Substitutions in a nanobody directed at an Achromobacter response regulator

The target is a response regulator from Achromobacter, or possibly one domain of it: MTDQPLTQCKPTAVLVVEDDETARWLIAELLDQAGYLVSQAGNADEALRCLRDHADIRAIITDIEMPGTMNGFEMALQVKAERPHLVFMITSGRRCHGAHQLPIGMVFGLKPWAPDDMLAILGSLLLGSPAQS

The starting nanobody, numbered sequentially along its chain, is: EVQLVESGGGLVQPGGSLRLSCAASGFSFSYYAMSWVRQAPGKGLEWVSYISGSSSRINYADSVKGRFTISRDNSKNTLYLQMNSLRAEDTASYYCARLSFLEGGLDVWGQGTLVTVSS

The predicted pose of the binder on its target:
Amino acid sequence: MTDQPLTQCKPTAVLVVEDDETARWLIAELLDQAGYLVSQAGNADEALRCLRDHADIRAIITDIEMPGTMNGFEMALQVKAERPHLVFMITSGRRCHGAHQLPIGMVFGLKPWAPDDMLAILGSLLLGSPAQS
Amino acid sequence: EVQLVESGGGLVQPGGSLRLSCAASGFSFSYYAMSWVRQAPGKGLEWVSYISGSSSRINYADSVKGRFTISRDNSKNTLYLQMNSLRAEDTASYYCARLSFLEGGLDVWGQGTLVTVSS
Repeated sequence: MTDQPLTQCKPTAVLVVEDDETARWLIAELLDQAGYLVSQAGNADEALRCLRDHADIRAIITDIEMPGTMNGFEMALQVKAERPHLVFMITSGRRCHGAHQLPIGMVFGLKPWAPDDMLAILGSLLLGSPAQS
Repeated sequence: EVQLVESGGGLVQPGGSLRLSCAASGFSFSYYAMSWVRQAPGKGLEWVSYISGSSSRINYADSVKGRFTISRDNSKNTLYLQMNSLRAEDTASYYCARLSFLEGGLDVWGQGTLVTVSS
């Protein structure tokens, strides 16, 4: 096994979770262009598999209204509890009802994302996470 | 330290009712899905019921559906199982267990509480 070069840092790994293939691809392309290492998932089960397989993922951009065995918001809350250093950008076509107070490192945004806003918010979340020493 | 402690088991006659409690500590209980699992004497484990962190999703094994009710009180960090119309075949040790999405299974278990249904 060859060790990594001493002169380069690894790109930050992110996961995009979105059931609309076109939207997922566009978000992934934006993040790739910005220098992130991007994984994609079309549903909650794929997303969990990806997280199990890639412990180095630092951020998840997820649509709360995905089909699956649980709603995306509830999944995100438990995943955050299991890995507190993960940051989340949670999106919806409508405001989340339920009055949950979001943990540190999670933000909620209404669709559609403005590309520059998405990148700025993600950057702020990653800088504000204390698990990133 | 993460702990689950069951209570409420005992001896009950067929047709009777019993309520089990599971006190959780050491983790953010309200964010975790929880299950009840039972083991009859000399038998393997049998999943009984599941409840999501917010109680928005609840499922039961066919063998208990209509007779058992799972619930939780997140303000008290407590999981419950109300068991009605008990039968001899419900005799088992009942375990409270926490679901881990990232481990893909039940990662923390209580010590169990024994329920005996007998005349």

Every structure described here, and every gain, loss or lack of change, is computed rather than measured.

Step 1, Tyr32→Lys in CDR1, underperforms the starting design in silico by a wide margin. The binder's tyrosine lies against Gln78, Ala81 and Glu82 of a target helix, whereas the lysine variant has no reliable pose. A positive charge might seem to suit the glutamate, but a flexible lysine probably cannot replace the ring's broad packing surface. The starting sequence remains the working design, which changes only when a variant outperforms it.

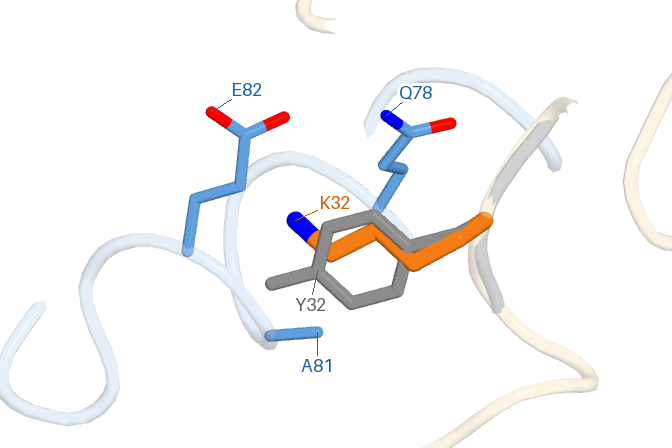
Tyr32→Lys, overlaid on the earlier pose near target Gln78, Ala81 and Glu82, with the old side chain gray, the new one orange and target residues blue. Only one of the repeated predictions is pictured each time, with dashes for its possible hydrogen bonds; only those that persist from model to model count as bonds in the text.

Step 2 makes Tyr31→Gln + Tyr32→Arg, and the variant falls far below the working design in silico. Binder Tyr31 normally covers target Leu77 and Ala81, next to the patch covered by Tyr32. With both rings replaced by flexible polar groups, no dependable complex is predicted, plausibly because this partly nonpolar helix face loses its cover.

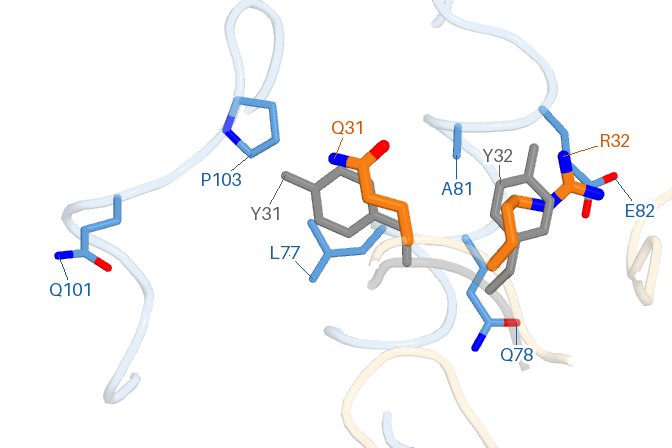
Tyr31→Gln + Tyr32→Arg, with target Leu77, Gln78, Ala81 and Glu82.

In step 3, Tyr31→Met + Ala33→Gln performs about level with the working design in silico and is not adopted. Methionine keeps the contact with target Ala81 but gives up Leu77. Binder Gln33 makes the same backbone hydrogen bond to target Gln78 as alanine, a bond that needs no particular side chain. In this pairing, at least, position 31 can do without a ring.

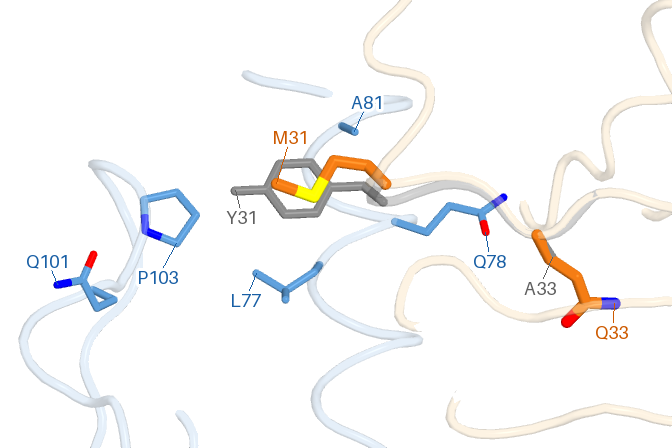
Tyr31→Met + Ala33→Gln, with target Leu77, Gln78 and Ala81.

Step 4, Tyr31→Phe + Ala33→Asp, underperforms heavily in silico. The packing on target Leu77 and Ala81 and the backbone bond to Gln78 give way to an uncertain pose. Phenylalanine is the conservative change, so suspicion falls on the aspartate, which brings negative charge toward a helix bearing Glu74 and Glu82. Neither substitution is tested alone.

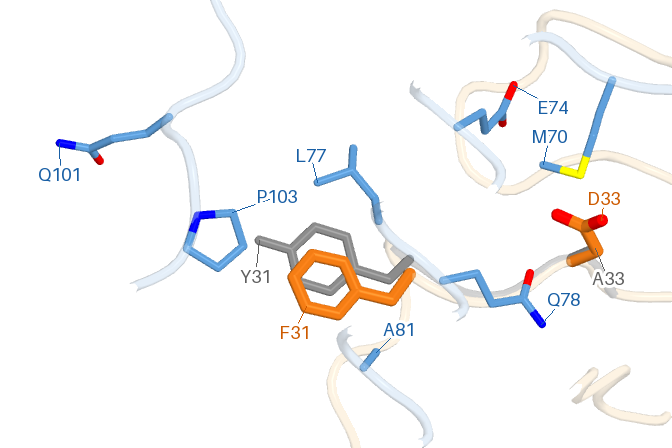
Tyr31→Phe + Ala33→Asp, overlaid on the earlier pose near target Glu74, Leu77, Gln78 and Ala81.

Step 5 combines Ala33→Gly + Ser54→Asp + Leu102→Ile, and also underperforms greatly in silico. Originally, binder Ala33 bonds to target Gln78, Ser54 in CDR2 bonds to Glu74, and Leu102 in CDR3 rests on Leu51, Val79, Glu82 and Arg83. The variant cannot be placed with confidence. Glycine may loosen its loop, aspartate may repel Glu74, and isoleucine's branching may spoil the fit, but these effects cannot be separated.

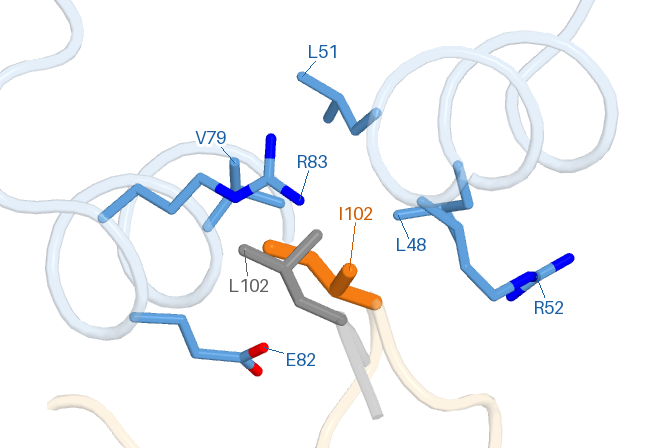
Leu102→Ile, with target Leu51, Val79, Glu82 and Arg83.

With Ser100→Gly in CDR3, step 6 performs far worse than the working design in silico. The serine hydrogen-bonds to target Glu82, and the glycine variant has no well-defined pose. Beyond removing that bond, glycine adds flexibility beside binder Phe101 and Leu102, whose backbones both bond to Glu82. A looser loop with no side chain here may explain the loss.

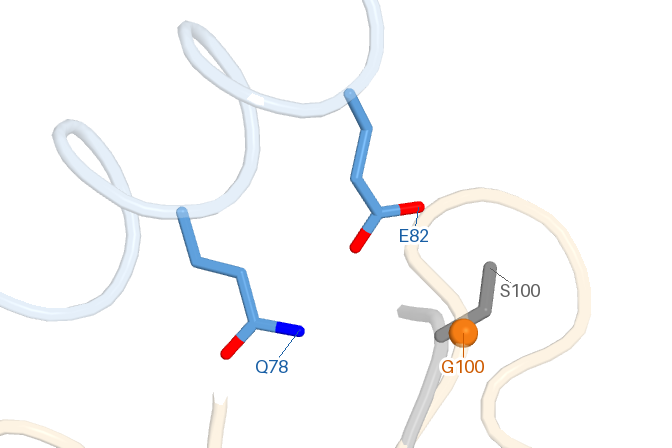
Ser100→Gly, overlaid on the earlier pose near target Gln78 and Glu82.

Step 7, Leu102→Trp, underperforms severely in silico. The leucine fits among target Leu51, Val79, Glu82 and Arg83 while its backbone bonds to Glu82. Tryptophan is also hydrophobic, yet yields no trustworthy complex. The likely reading is that this recess has too little room for a rigid double ring.

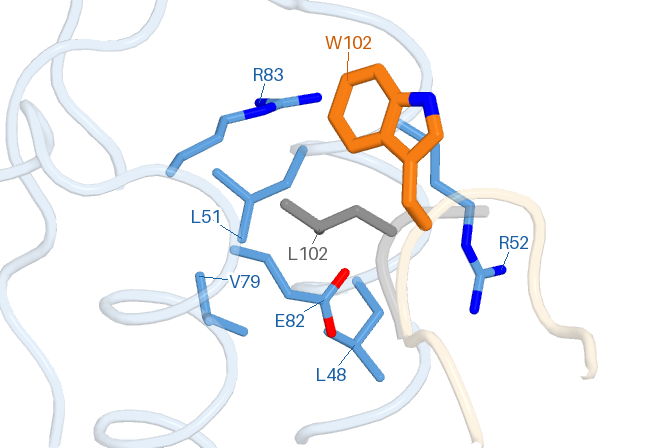
Leu102→Trp, overlaid on the earlier pose near target Leu51, Val79, Glu82 and Arg83.

In step 8, Ser54→Leu + Phe101→Leu outperforms the working design in silico and replaces it. Binder Leu54 gives up serine's side-chain bond to target Glu74, keeps the backbone bond, and adds packing on Phe73, Glu74 and Leu77. Leu101 preserves phenylalanine's contacts with target Leu48, Met70 and Gln78, and its backbone bonds to Arg52 and Glu82.

Nearby, the backbones of binder Ser55 and Ser56 gain bonds to target Glu74, and binder Tyr50 takes over from Arg57 in bonding to the backbone of target Thr69. New nonpolar cover and a better seated CDR2 could explain the gain, though neither substitution can be credited alone.

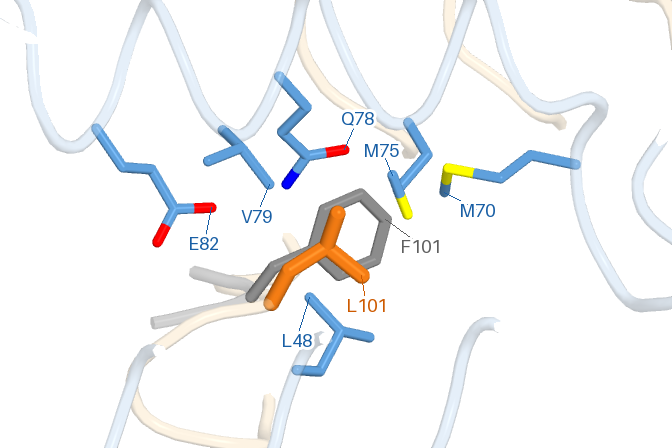
Phe101→Leu, with target Leu48, Met70, Gln78 and Glu82.

Step 9, Tyr50→Ala + Gly104→Trp, underperforms the new working design in silico. Binder Tyr50 both lies against target Thr69 and bonds to its backbone, while alanine makes no lasting contact. In CDR3, tryptophan packs on target Arg52, which glycine only grazes. That added contact apparently fails to offset the loss at Thr69, or carries a cost of its own.

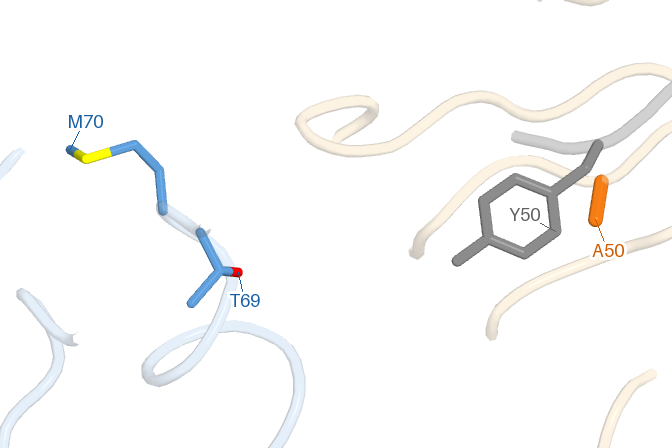
Tyr50→Ala, with target Thr69 and Met70.

Step 10 makes Arg57→Tyr in CDR2, which outperforms the working design in silico and is carried forward. The arginine bonds to the backbone of target Gly68 and touches Thr69 and Met70, whereas tyrosine only packs on Thr69. The contacts alone do not explain the gain. A ring may simply settle against this target loop at less cost than a long, charged chain.

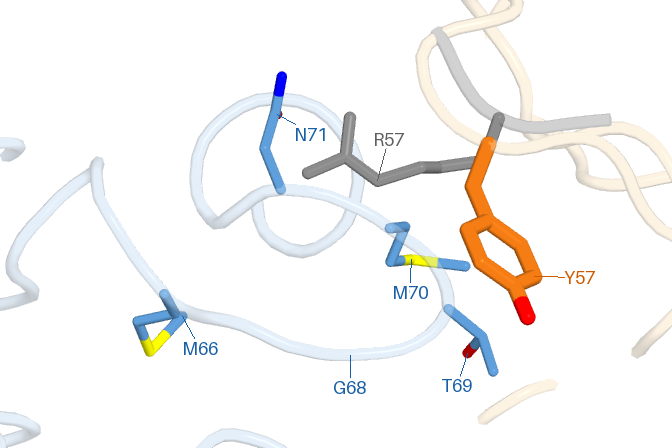
Arg57→Tyr, with target Gly68, Thr69 and Met70.

At step 11, Tyr50→Ser + Ser52→His underperforms in silico. Serine at binder position 50 loses both the packing and the bond at target Thr69, presumably being too short to reach. His52 still touches target Met70 but lacks the bond that Ser52 makes to Glu74. Both replacements can form hydrogen bonds, but here they seem to lack the required geometry.

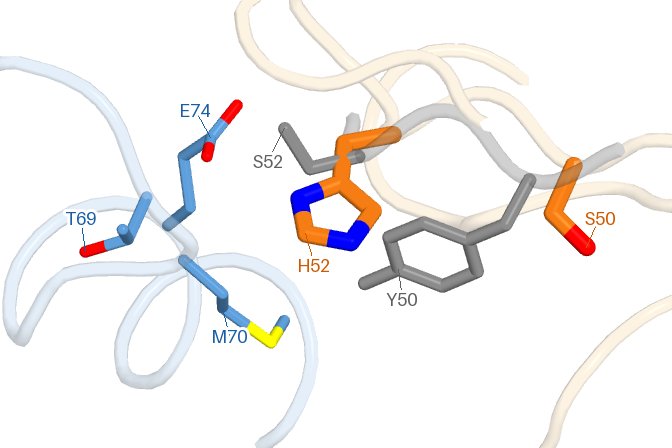
Tyr50→Ser + Ser52→His, with target Thr69, Met70 and Glu74.

Step 12, Ser100→Asp + Leu101→Gly, underperforms by a large margin in silico. In the working design, binder Ser100 bonds to target Glu82 and Leu101 nestles against Leu48, Met70, Met75 and Gln78. No reliable arrangement emerges for the variant. Placing an acid beside the glutamate or emptying the hydrophobic site could each be responsible.

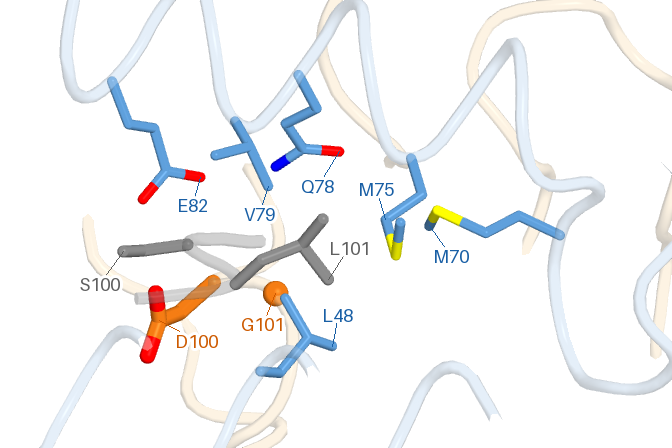
Ser100→Asp + Leu101→Gly, overlaid on the earlier pose near target Leu48, Met70, Met75 and Glu82.

Step 13 introduces Tyr31→Arg + Tyr32→Gln + Ser100→Tyr and sharply underperforms in silico. The substitutions remove the rings covering target Leu77, Gln78, Ala81 and Glu82, along with the serine that bonds to Glu82, and the pose becomes uncertain. The result echoes step 2, where both CDR1 tyrosines are also replaced, so it says little about Tyr100 itself.

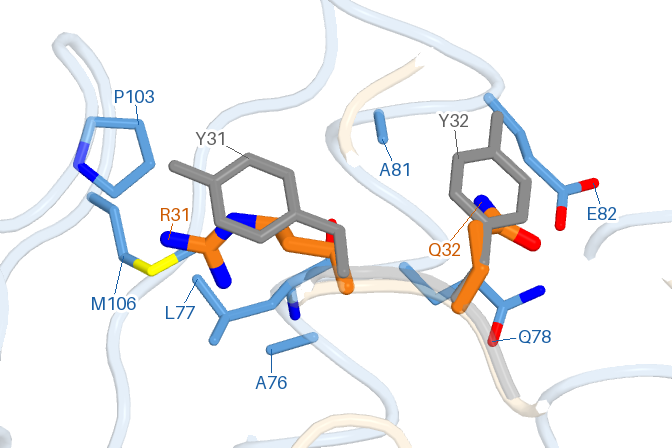
Tyr31→Arg + Tyr32→Gln, overlaid on the earlier pose near target Leu77, Gln78, Ala81 and Glu82.

In step 14, Gly53→Asp + Ser56→Gly underperforms the working design in silico. Binder Gly53 scarcely meets target Glu74, but aspartate presses against it, bringing like charges together. Gly56 keeps the backbone bond to Glu74 and loses the one from the serine hydroxyl. Binder Tyr50 also parts from target Thr69, suggesting that the disturbance spreads across CDR2.

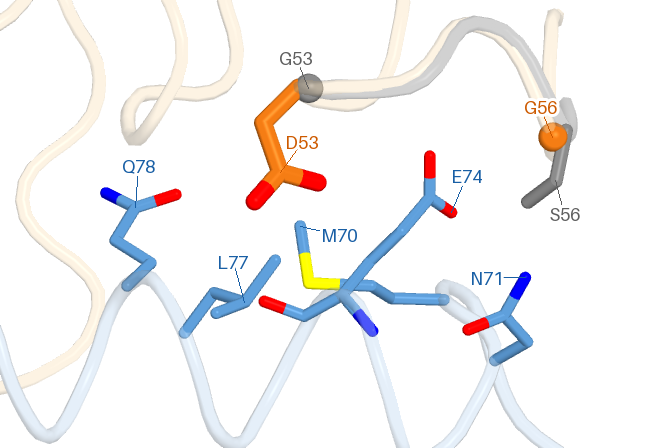
Gly53→Asp + Ser56→Gly, with target Met70, Asn71 and Glu74.

Step 15, Ser52→Asp + Leu101→Trp, underperforms markedly in silico, by far enough that no credible pose remains. Aspartate replaces a binder hydroxyl that bonds to target Glu74 with a group likely to repel it. Tryptophan may also overfill the site by target Leu48, Met70 and Met75, although the smaller phenylalanine ring is accommodated in the starting design.

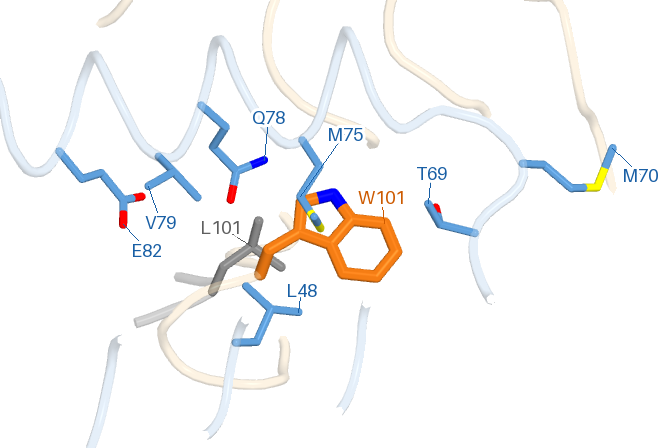
Leu101→Trp, with target Leu48, Met70, Met75 and Gln78.

Step 16 makes Leu101→Met alone, and it underperforms in silico. Methionine retains the packing on target Leu48, Met70, Met75 and Gln78 and the backbone bonds to Arg52 and Glu82, so the local contacts do not account for the decline. Elsewhere, binder Tyr50 loses its hold on target Thr69. The unbranched chain may seat the nanobody a little differently.

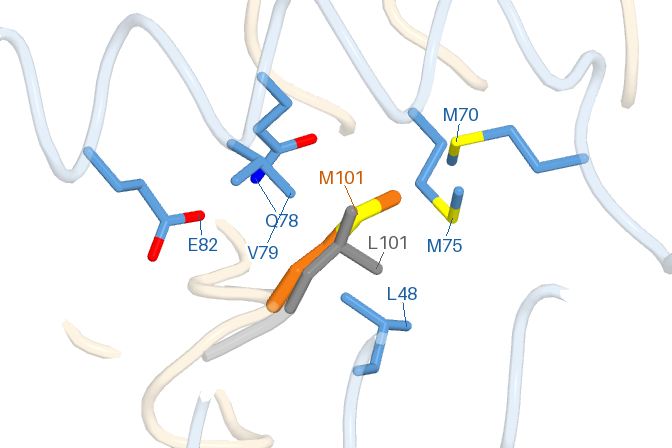
Leu101→Met, with target Leu48, Met70, Met75 and Gln78.

In step 17, Ser100→Leu + Gly104→Pro + Leu106→Tyr outperforms the working design in silico and is adopted. Binder Leu100 packs on target Glu82 in place of serine's hydrogen bond, showing that this bond is dispensable here. Pro104 gains contact with target Arg52, while position 106 has no persistent target contact before or after. Binder Tyr32 loses its contact with target Glu82, and Leu101 with Met75. Added packing and a CDR3 stiffened by proline may explain the gain, but no substitution is isolated.

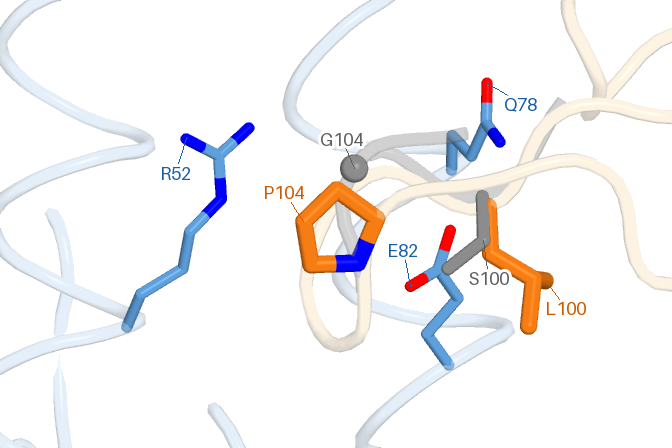
Ser100→Leu + Gly104→Pro, with target Arg52, Gln78 and Glu82.

The best design overall carries Ser54→Leu + Arg57→Tyr + Ser100→Leu + Phe101→Leu + Gly104→Pro + Leu106→Tyr. It far outperforms the starting nanobody in silico, and its interface is predicted with confidence.

Its sequence is: EVQLVESGGGLVQPGGSLRLSCAASGFSFSYYAMSWVRQAPGKGLEWVSYISGLSSYINYADSVKGRFTISRDNSKNTLYLQMNSLRAEDTASYYCARLLLLEPGYDVWGQGTLVTVSS

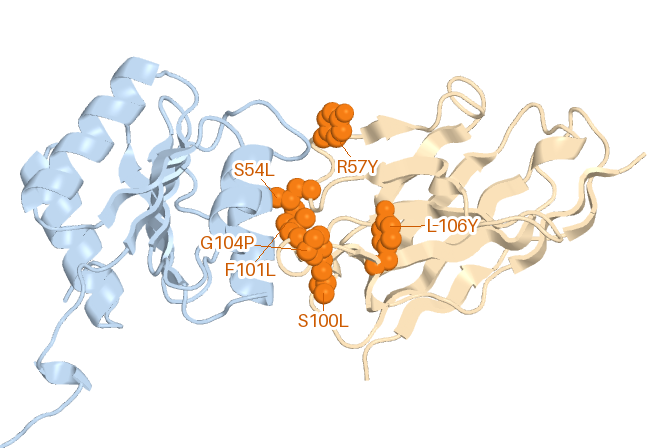
The whole final complex, with the target pale blue, the binder pale orange and side chains that differ from the start as orange spheres.

Against this target, the predictions favor nonpolar packing around backbone hydrogen bonds to three residues of one helix: Glu74, Gln78 and Glu82. In CDR3, they favor leucine at binder position 101, against target Leu48 and Met70, and at 102, against Leu51 and Val79. Leu100 and Pro104 extend the contact over target Glu82 and Arg52, though their support comes only as part of a group. In CDR1, the binder's Tyr32 appears important for covering target Gln78 and Ala81, while position 31 seems more tolerant, accepting methionine when paired with Gln33.

In CDR2, the predictions favor small hydroxyl side chains at binder positions 52 and 56 to bond with target Glu74, leucine at 54 beside target Phe73, and tyrosines at 50 and 57 against target Thr69. They disfavor lysine at binder position 32, glycine at 100, methionine at 101 and tryptophan at 102. Every variant that adds an aspartate near the target's glutamate-bearing helix also underperforms, although always in the company of other substitutions.